The target is small ribosomal subunit protein bS6 from Katanobacteria.

Target sequence: MCYNHSDMTKQYELLVIGDQEVEESQFIDDVSAVLLDHAAEINKKSVWGLRTLAYPIKKKNQGRYILFEFESKSPKQIEEIVKGLRIIEAILRFSVVSVKSK

Starting nanobody, numbered sequentially along the chain: QVQLVESGGGSVQAGGSLRLSCAASGSTSRIRMMGWFRQAPGKEREGVAALIPEFGLTYYANSVKGRFTVSLDNAKNTVYLQMNSLKPEDTALYYCAAALRFSPYMLEEEVYDYWGQGTQVTVSA

Computed backbone of the complex, before any changes:
């Protein structure tokens, strides 16, 4: 039932909404640190910019959207990443999803 | 795989309203973005409105902002496009599209993986 090396590494997308009042580079660095602290390999960071929220989150009407594409070797690491992200007050909302292979 | 079926098109006079529906079926849990596109006779297909359901993020082309609203009914896996204050230049074949990946280019057709067959909207002066 164990497969080769490729079955351990999976691709993920993290879409995160940050408070507009926190500097963009600092926000990216803080989120990146959580990913790296849990052995994720960050492949790409895409800055979507400041966008209006369809409804307020934590009394904010805008949020800073950033997409992180990363790799992780285990679901346990993803659990720790989620816990770490929940501590960052500047994050208004986030979602981590696995990338389905073809 | 994902199947998309549009409905709700028709003919209306300028100033009127229509609501388009896009019913999604199949592997709908894989969908990350939904979009509405349109193609007028003799023109390129263009993005009109898009939605990231998980975040409630919506985005609109400048030509329709304030007049069109995109929304989602999760229970029915159906996306709606409410079109108000319609103008003759809104006449087009309207397509629903779904993407399996997040992208900041929400109105670019190249990021969408699945397409419906389209529903015709005709707005007379």
């Amino acid at each position: 039932m164990c497969y080769n090396h490729s079955d351990m590494t999976k691709q993920y997308e993290l879409l995160v909404i940050g408070d507009q009042e926190v500097e963009e580079s600092q926000f990216i660095d803080d989120v990146s640190a959580v990913l790296l602290d849990h052995a994720a390999e960050i492949n790409k960071k895409s800055v979507w910019g400041l966008r209006t929220l369809a409804y307020p989150i934590k009394k904010k009407n805008q949020g800073r959207y950033i997409l992180f594409e990363f790799e992780s070797k285990s679901p346990k690491q993803i659990e720790e990443i989620v816990k770490g992200l929940r501590i960052i007050e500047a994050i208004l909302r986030f979602s981590v999803v696995s990338v389905k292979s073809k | 795989q994902v199947q998309l079926v549009e409905s709700g098109g028709g003919s209306v006079q300028a100033g009127g309203s229509l609501r388009l529906s896009c019913a999604a079926s199949g592997s709908t849990s894989r969908i990350r973005m939904m979009g509405w596109f349109r193609q007028a006779p003799g023109k390129e297909r263009e993005g009109v409105a898009a939605l990231i359901p998980e975040f409630g993020l919506t985005y609109y082309a400048n030509s329709v902002k304030g007049r069109f609203t995109v929304s989602l009914d999760n229970a029915k896996n159906t996306v709606y496009l409410q079109m108000n204050s319609l103008k003759p230049e809104d006449t087009a074949l309207y397509y629903c599209a779904a993407a399996l990946r997040f992208s900041p280019y929400m109105l670019e057709e190249e990021v969408y993986d699945y397409w419906g067959q389209g529903t015709q909207v005709t707005v007379s002066a």

Every structure and every effect on binding described here is a computer prediction, not a measurement.

## Position 30 in CDR1

What happens to predicted affinity for the target when R30->N is introduced into the binder?

Result: It holds steady. The binder's R30 only grazes the target's K100, and the shorter, neutral asparagine rests against that lysine more closely. The closer contact brings no clear benefit, so the starting design remains the running best.

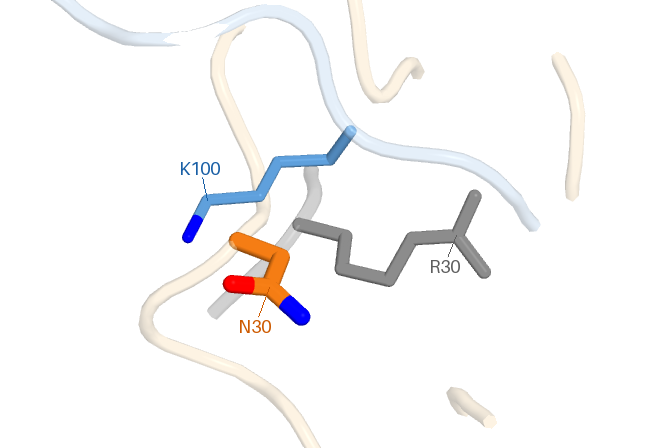
R30->N beside the target's K100, with the old side chain in gray, the new one in orange and the target in blue. Throughout, dashed lines are the polar contacts of just the one model drawn; the text follows the consensus of the predictions, so the two can differ.

## Position 104 in CDR3

Does P104->E leave the target bound more firmly in the model than the running best does?

Result: Yes, more firmly. Proline lies against the target's W48, and its backbone hydrogen-bonds to the target's R51. Glutamate keeps the tryptophan contact and gives up that bond, while the binder's E54 gains a backbone hydrogen bond to the target's R93. An acidic side chain may suit the neighborhood of R51, although no salt bridge appears. This mutant becomes the running best.

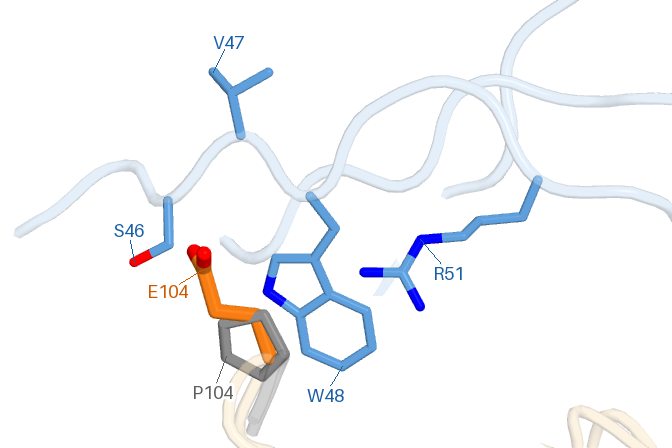
P104->E with the target's V47, W48 and R51.

## Position 100 in CDR3

Should the L100->I mutant be considered a predicted downgrade from the running best?

Result: No, it is essentially a lateral move. Leucine has no consistent contact with the target here, and isoleucine just brushes the target's K100 and K102. The binder's F102 also picks up the target's V97. Exchanging these similar hydrophobic side chains seems to matter little, and L100 stays.

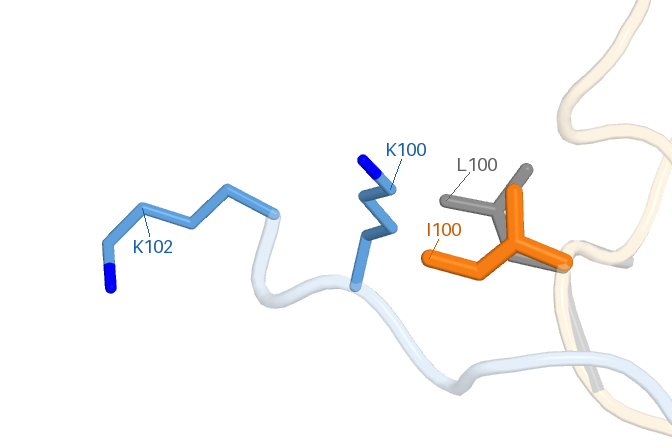
L100->I near the target's K100 and K102.

## Positions 30, 59 and 106

How does R30->S + Y59->F + M106->S alter the modelled interaction between binder and target?

Result: The interaction is enhanced. In CDR1, serine gives up the arginine's hydrogen bond to the backbone of the target's S101 and only skims its K100. In CDR2, Y59 lightly touches the target's R51, and phenylalanine, which lacks the hydroxyl, lightly touches both R51 and W48. In CDR3, serine loses the methionine's faint contact with R51. The binder's F102 also comes to rest on the target's V97.

This mutant alone cannot show which substitution helps. All three enter the running best.

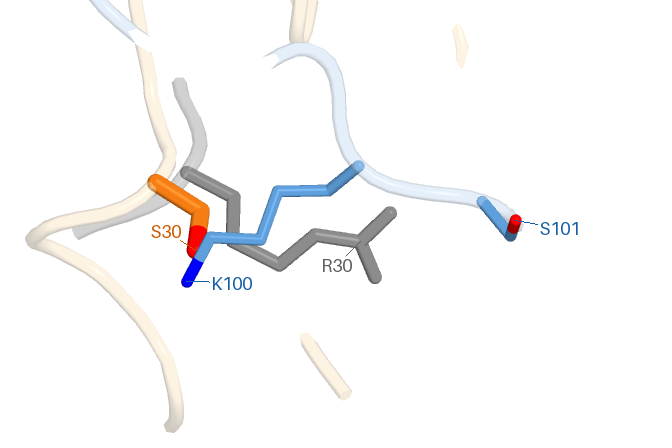
R30->S, one of the three substitutions, with the target's K100 and S101.

## Position 103 in CDR3

Is S103->M predicted to strengthen or weaken the complex?

Result: It weakens it greatly. Serine and methionine both make only glancing contact with the target's W48, so the contacts do not explain the loss. Position 103 lies between the binder's F102 and E104, which both lean on that tryptophan, and serine may help shape this stretch of loop. S103 is kept.

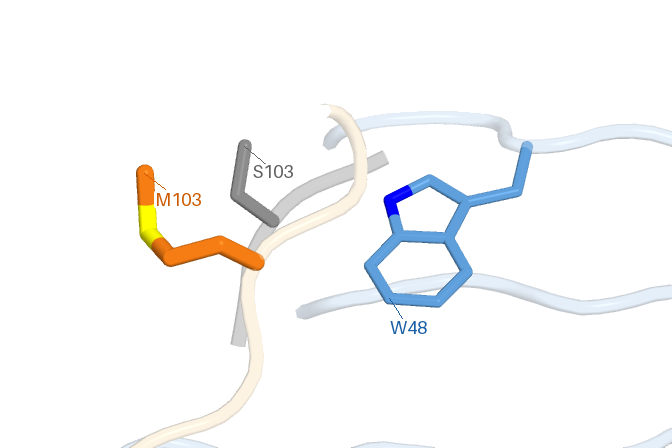
S103->M beside the target's W48.

## Glutamine at position 103

What happens to computed affinity when S103->Q is introduced?

Result: It falls sharply. Glutamine is polar and can form hydrogen bonds, like serine, and it makes the same marginal contact with the target's W48. Polarity alone is apparently not what this position needs. The running best is unchanged.

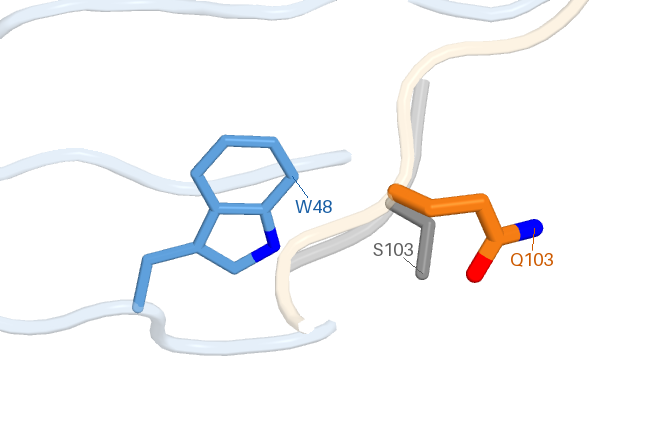
S103->Q beside the target's W48.

## Position 59 in CDR2

Is the target expected to be bound more firmly with F59->D than with the running best?

Result: No, about as firmly. Phenylalanine sits at the fringe of the target's W48 and R51, whereas aspartate has no lasting contact with either. One might expect an acid to pair with the arginine, but no such pair forms. F59 stays.

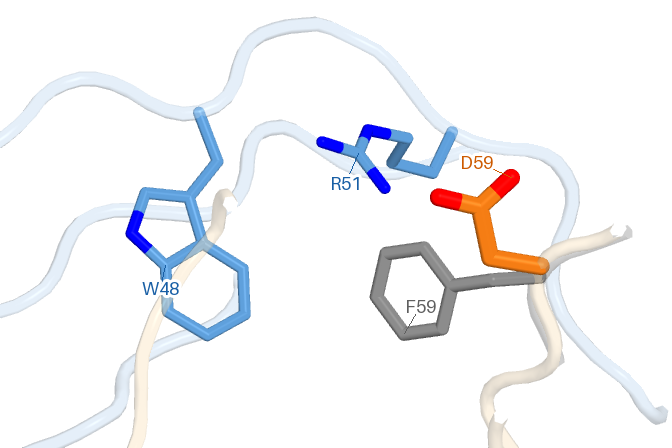
F59->D near the target's W48 and R51.

## Isoleucine at position 104

Do the predictions make E104->I a downgrade from the running best?

Result: Yes, a downgrade. Isoleucine lies against the target's W48 just as glutamate does, but contacts loosen elsewhere in CDR3. The binder's R101 stops packing against the target's E13 and V99, and its D113 stops packing against the target's K102. Glutamate has now outdone two nonpolar residues here, perhaps because it lets the loop sit better as a whole. It is retained.

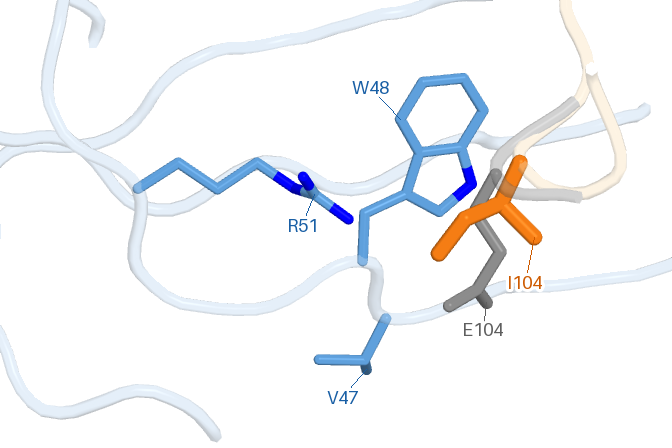
E104->I with the target's V47, W48 and R51.

## Position 102 in CDR3

How does F102->I alter the predicted interaction with the target?

Result: The interaction is greatly diminished. The binder's phenylalanine spans the target's E13, L15, W48, L67 and V97, and its backbone hydrogen-bonds to E13. Isoleucine reaches only W48 and L67. The binder's R32 gains a salt bridge to E13, but its R101 now sits near the like charge of the target's K102, and its F55 and D113 lose packing on the target's F94 and K102, respectively.

A broad, flat ring probably covers this largely hydrophobic strand surface in a way that a smaller branched side chain cannot. F102 stays.

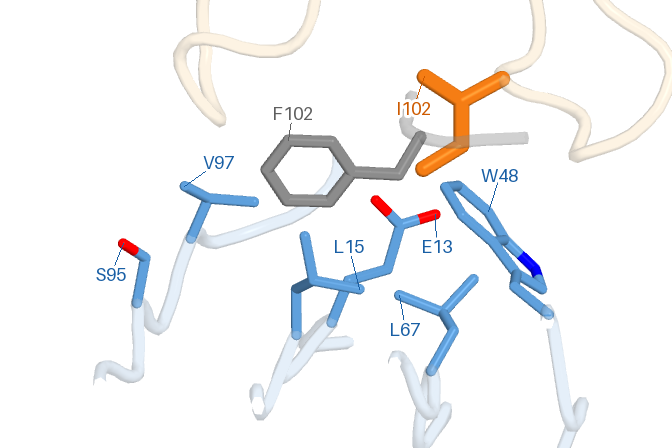
F102->I among the target's E13, L15, W48, L67 and V97.

## Leucine at position 59

Does F59->L strengthen or weaken the modelled complex?

Result: It weakens it. Leucine loses the ring's light touch on the target's W48 and R51. The binder's L57 also comes off R51, and its F102 comes off the target's V97. Aspartate gave up the same direct contacts without a penalty, so these indirect losses are the likelier cause. The running best keeps F59.

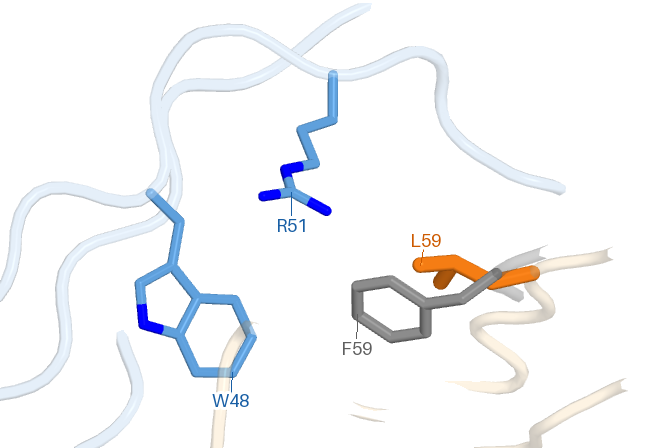
F59->L near the target's W48 and R51.

## Positions 55, 59 and 113

What happens to predicted affinity when F55->H + F59->M + D113->W is introduced?

Result: It holds steady. In CDR2, F55 lies across the target's L15, I17, Y65, R93, F94 and S95. Histidine keeps most of that packing, loses it on Y65 and R93, and adds a hydrogen bond to S95 and a backbone one to Y65. M59 only grazes the target's R51. In CDR3, tryptophan still rests on the target's K102 but cannot form the aspartate's salt bridge.

The binder's I52 also reaches the target's L15, and its G56 backbone bonds to the target's A54 and Y55. Gains and losses may cancel, but they cannot be separated here. None of the three substitutions is kept.

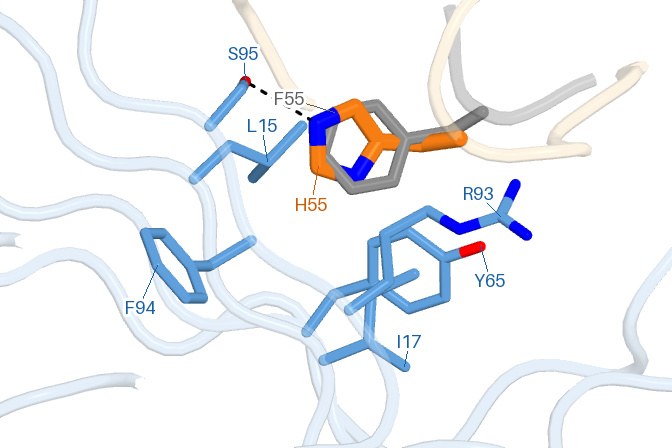
F55->H, one of the three substitutions, with the target's L15, I17, Y65, R93, F94 and S95.

## Position 56 in CDR2

Does G56->L leave the target bound more firmly than the running best does, according to the model?

Result: Yes, more firmly. Glycine has no side chain and scarcely reaches the target's A54. Leucine settles against both A54 and the target's Y55. Burying this extra nonpolar surface plausibly outweighs the packing lost between the binder's R101 and the target's E13. L56 joins the running best.

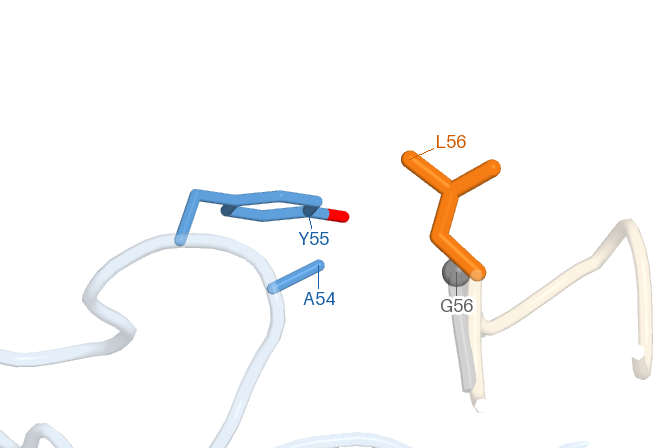
G56->L with the target's A54 and Y55.

## Position 54 in CDR2

Should the E54->R mutant be regarded as a downgrade in predicted binding?

Result: Yes, a large one. Glutamate makes a hydrogen bond to the target's S95 and a backbone hydrogen bond to its R93. Arginine keeps the first and loses the second, and the binder's R101 regaining its packing on the target's E13 does not compensate. A long, positively charged side chain may fit poorly so close to R93. The substitution is dropped.

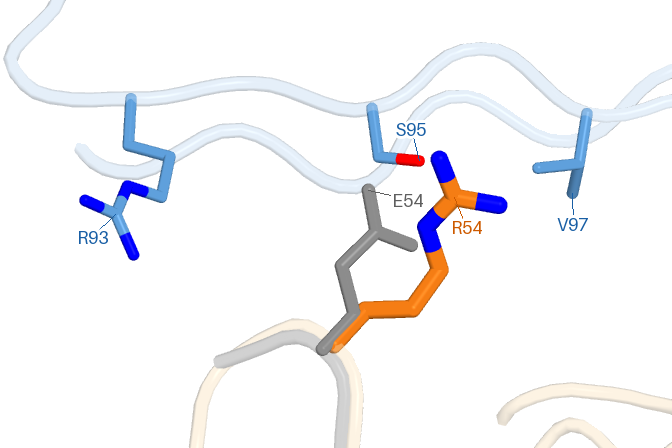
E54->R with the target's R93, S95 and V97.

## Valine at position 54

How does E54->V alter the computed interaction between binder and target?

Result: The interaction is enhanced. Valine preserves the backbone hydrogen bond to the target's R93 and packs against S95 instead of hydrogen-bonding to it. The binder's I52 gains the target's L15, while its F55 and L56 lose their packing on the target's Y65 and Y55, respectively.

Taken with the arginine result, this suggests that the backbone bond and a compact fit count for more than a negative charge or the bond to S95. V54 is carried into the running best.

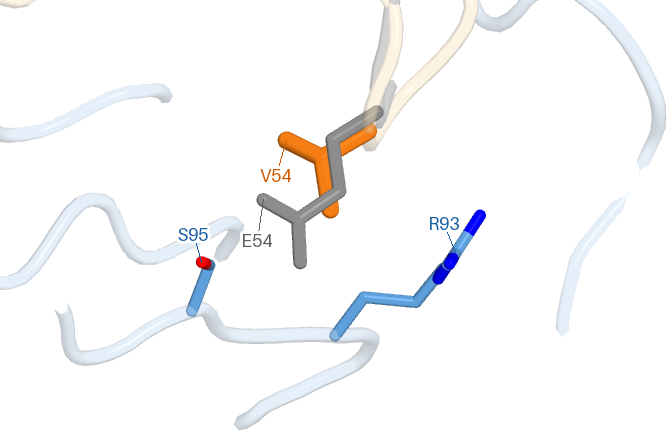
E54->V with the target's R93 and S95.

## Glycine at position 103

Is S103->G expected to strengthen or weaken the complex?

Result: It weakens it greatly. Glycine skims the target's W48, as serine does. At the target's K102, the binder's D113 trades a backbone hydrogen bond for a salt bridge and its Y114 loses contact, while the binder's F55 regains the target's Y65.

Since removing the side chain hurts as well as lengthening it, crowding cannot be the whole explanation. Serine's small size and hydroxyl together may support the loop, though the target contacts do not show this. S103 stays.

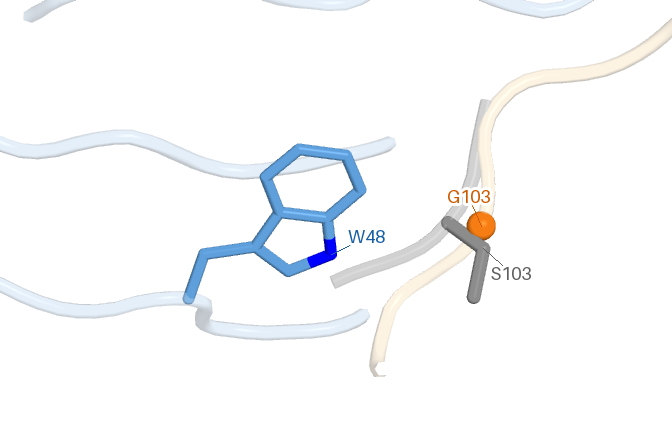
S103->G beside the target's W48.

## Tyrosine at position 59

What happens to modelled affinity when F59->Y restores the starting residue?

Result: It falls sharply. Tyrosine packs against the target's R51 and hydrogen-bonds to it, where phenylalanine hardly reaches it. The binder's R101 gains packing on the target's E13 and its D113 a salt bridge to the target's K102, but its L57 comes off the target's W48.

That one loss may matter, yet the contacts do not readily account for so large a drop. An added hydrogen bond is no guarantee of a better design. This reversal supports the earlier Y59->F substitution, at least in the present background, and F59 stays.

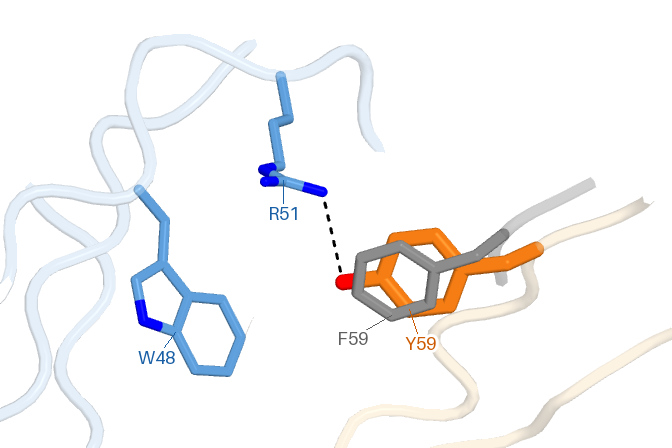
F59->Y with the target's W48 and R51.

## Valine at position 55

Is the target predicted to be bound more firmly with F55->V than with the running best?

Result: No, less firmly. Valine keeps the target's L15 and I17 and adds packing and a backbone hydrogen bond at Y65, but it no longer reaches R93, F94 or S95. The binder's L56 gains contacts with the target's A54, Y55 and I57. These apparently cannot replace the ring's coverage of the strand from R93 to S95, and F55 is retained.

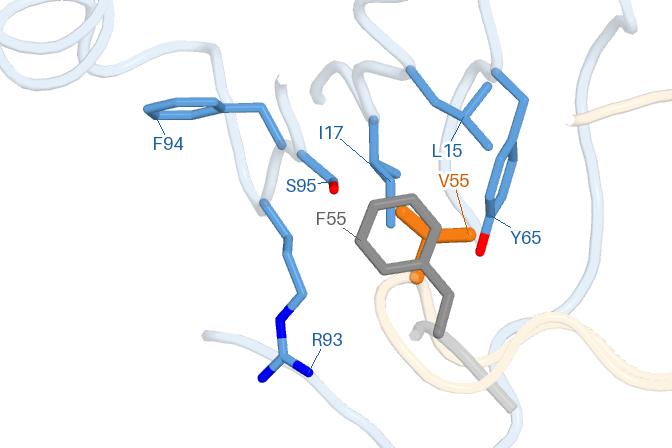
F55->V among the target's L15, I17, Y65, R93, F94 and S95.

## Position 114 in CDR3

Does Y114->W count as a predicted downgrade from the running best?

Result: No, it is essentially a lateral move. Tyrosine and tryptophan both lie against K102, at the target's C-terminus. Either ring can presumably accommodate the lysine's long side chain, and the larger one finds no new partner. Y114 stays.

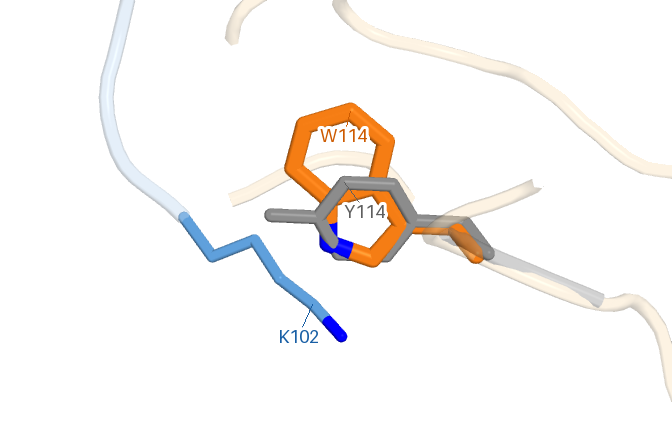
Y114->W beside the target's K102.

## Aspartate at position 55

How does F55->D alter the predicted interaction with the target?

Result: The interaction is greatly diminished. Aspartate touches the target's I17 and Y65 but gives up L15, R93, F94 and S95, and renewed packing of the binder's R101 on the target's E13 does not offset this. It probably fares worse than valine because it both covers less of the patch and brings a charge against hydrophobic residues. The running best keeps F55.

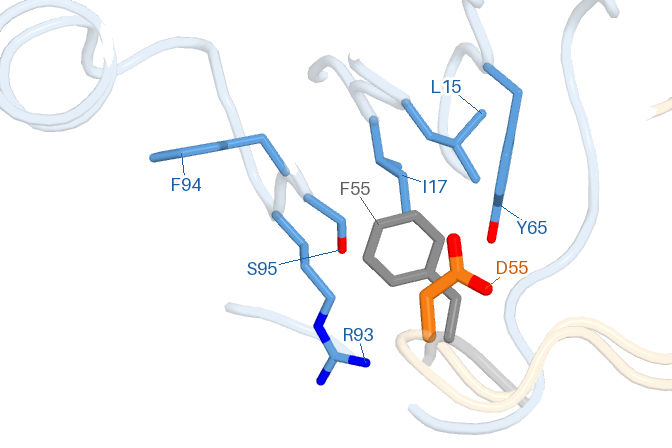
F55->D among the target's L15, I17, Y65, R93, F94 and S95.

## What the predictions favor

The best design overall carries R30->S + E54->V + G56->L + Y59->F + P104->E + M106->S. It is predicted to bind far better than the starting nanobody, and its interface is modelled with confidence.

Final sequence: QVQLVESGGGSVQAGGSLRLSCAASGSTSSIRMMGWFRQAPGKEREGVAALIPVFLLTFYANSVKGRFTVSLDNAKNTVYLQMNSLKPEDTALYYCAAALRFSEYSLEEEVYDYWGQGTQVTVSA

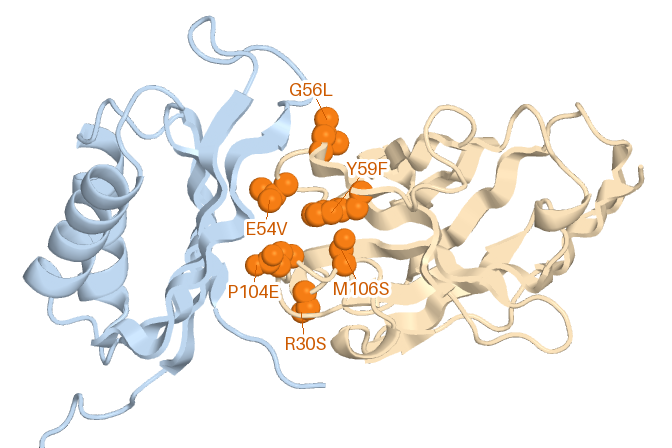
The final complex, with the target in pale blue, the binder in pale orange and the side chains that differ from the start as orange spheres.

The predictions favor two aromatic rings on the target's strands. The binder's F55 covers the target's L15, I17 and R93 to S95, and its F102 covers E13, L15, W48, L67 and V97. Histidine may be tolerated at 55, though it appears only alongside other substitutions. Around these rings, the binder's I52, L57 and E104 all rest on the target's W48. The favored choices nearby are a compact valine at 54 that keeps the backbone bond to the target's R93, leucine over glycine at 56, and glutamate at 104. Serine is strongly preferred at 103 despite hardly touching the target.

Toward the edge, the binder's R101 forms salt bridges with the target's E13 and E69, and its R32 contacts V97 and S98, although neither arginine is tested by substitution. Binder positions 30, 100 and 114, by the target's lysine-rich tail, tolerate the alternatives tried, and position 59 does about equally well with phenylalanine or aspartate.

The predictions argue against shrinking either central ring to a branched side chain, placing an acid at 55 or arginine at 54, replacing S103, putting proline or isoleucine at 104, and using tyrosine or leucine at 59.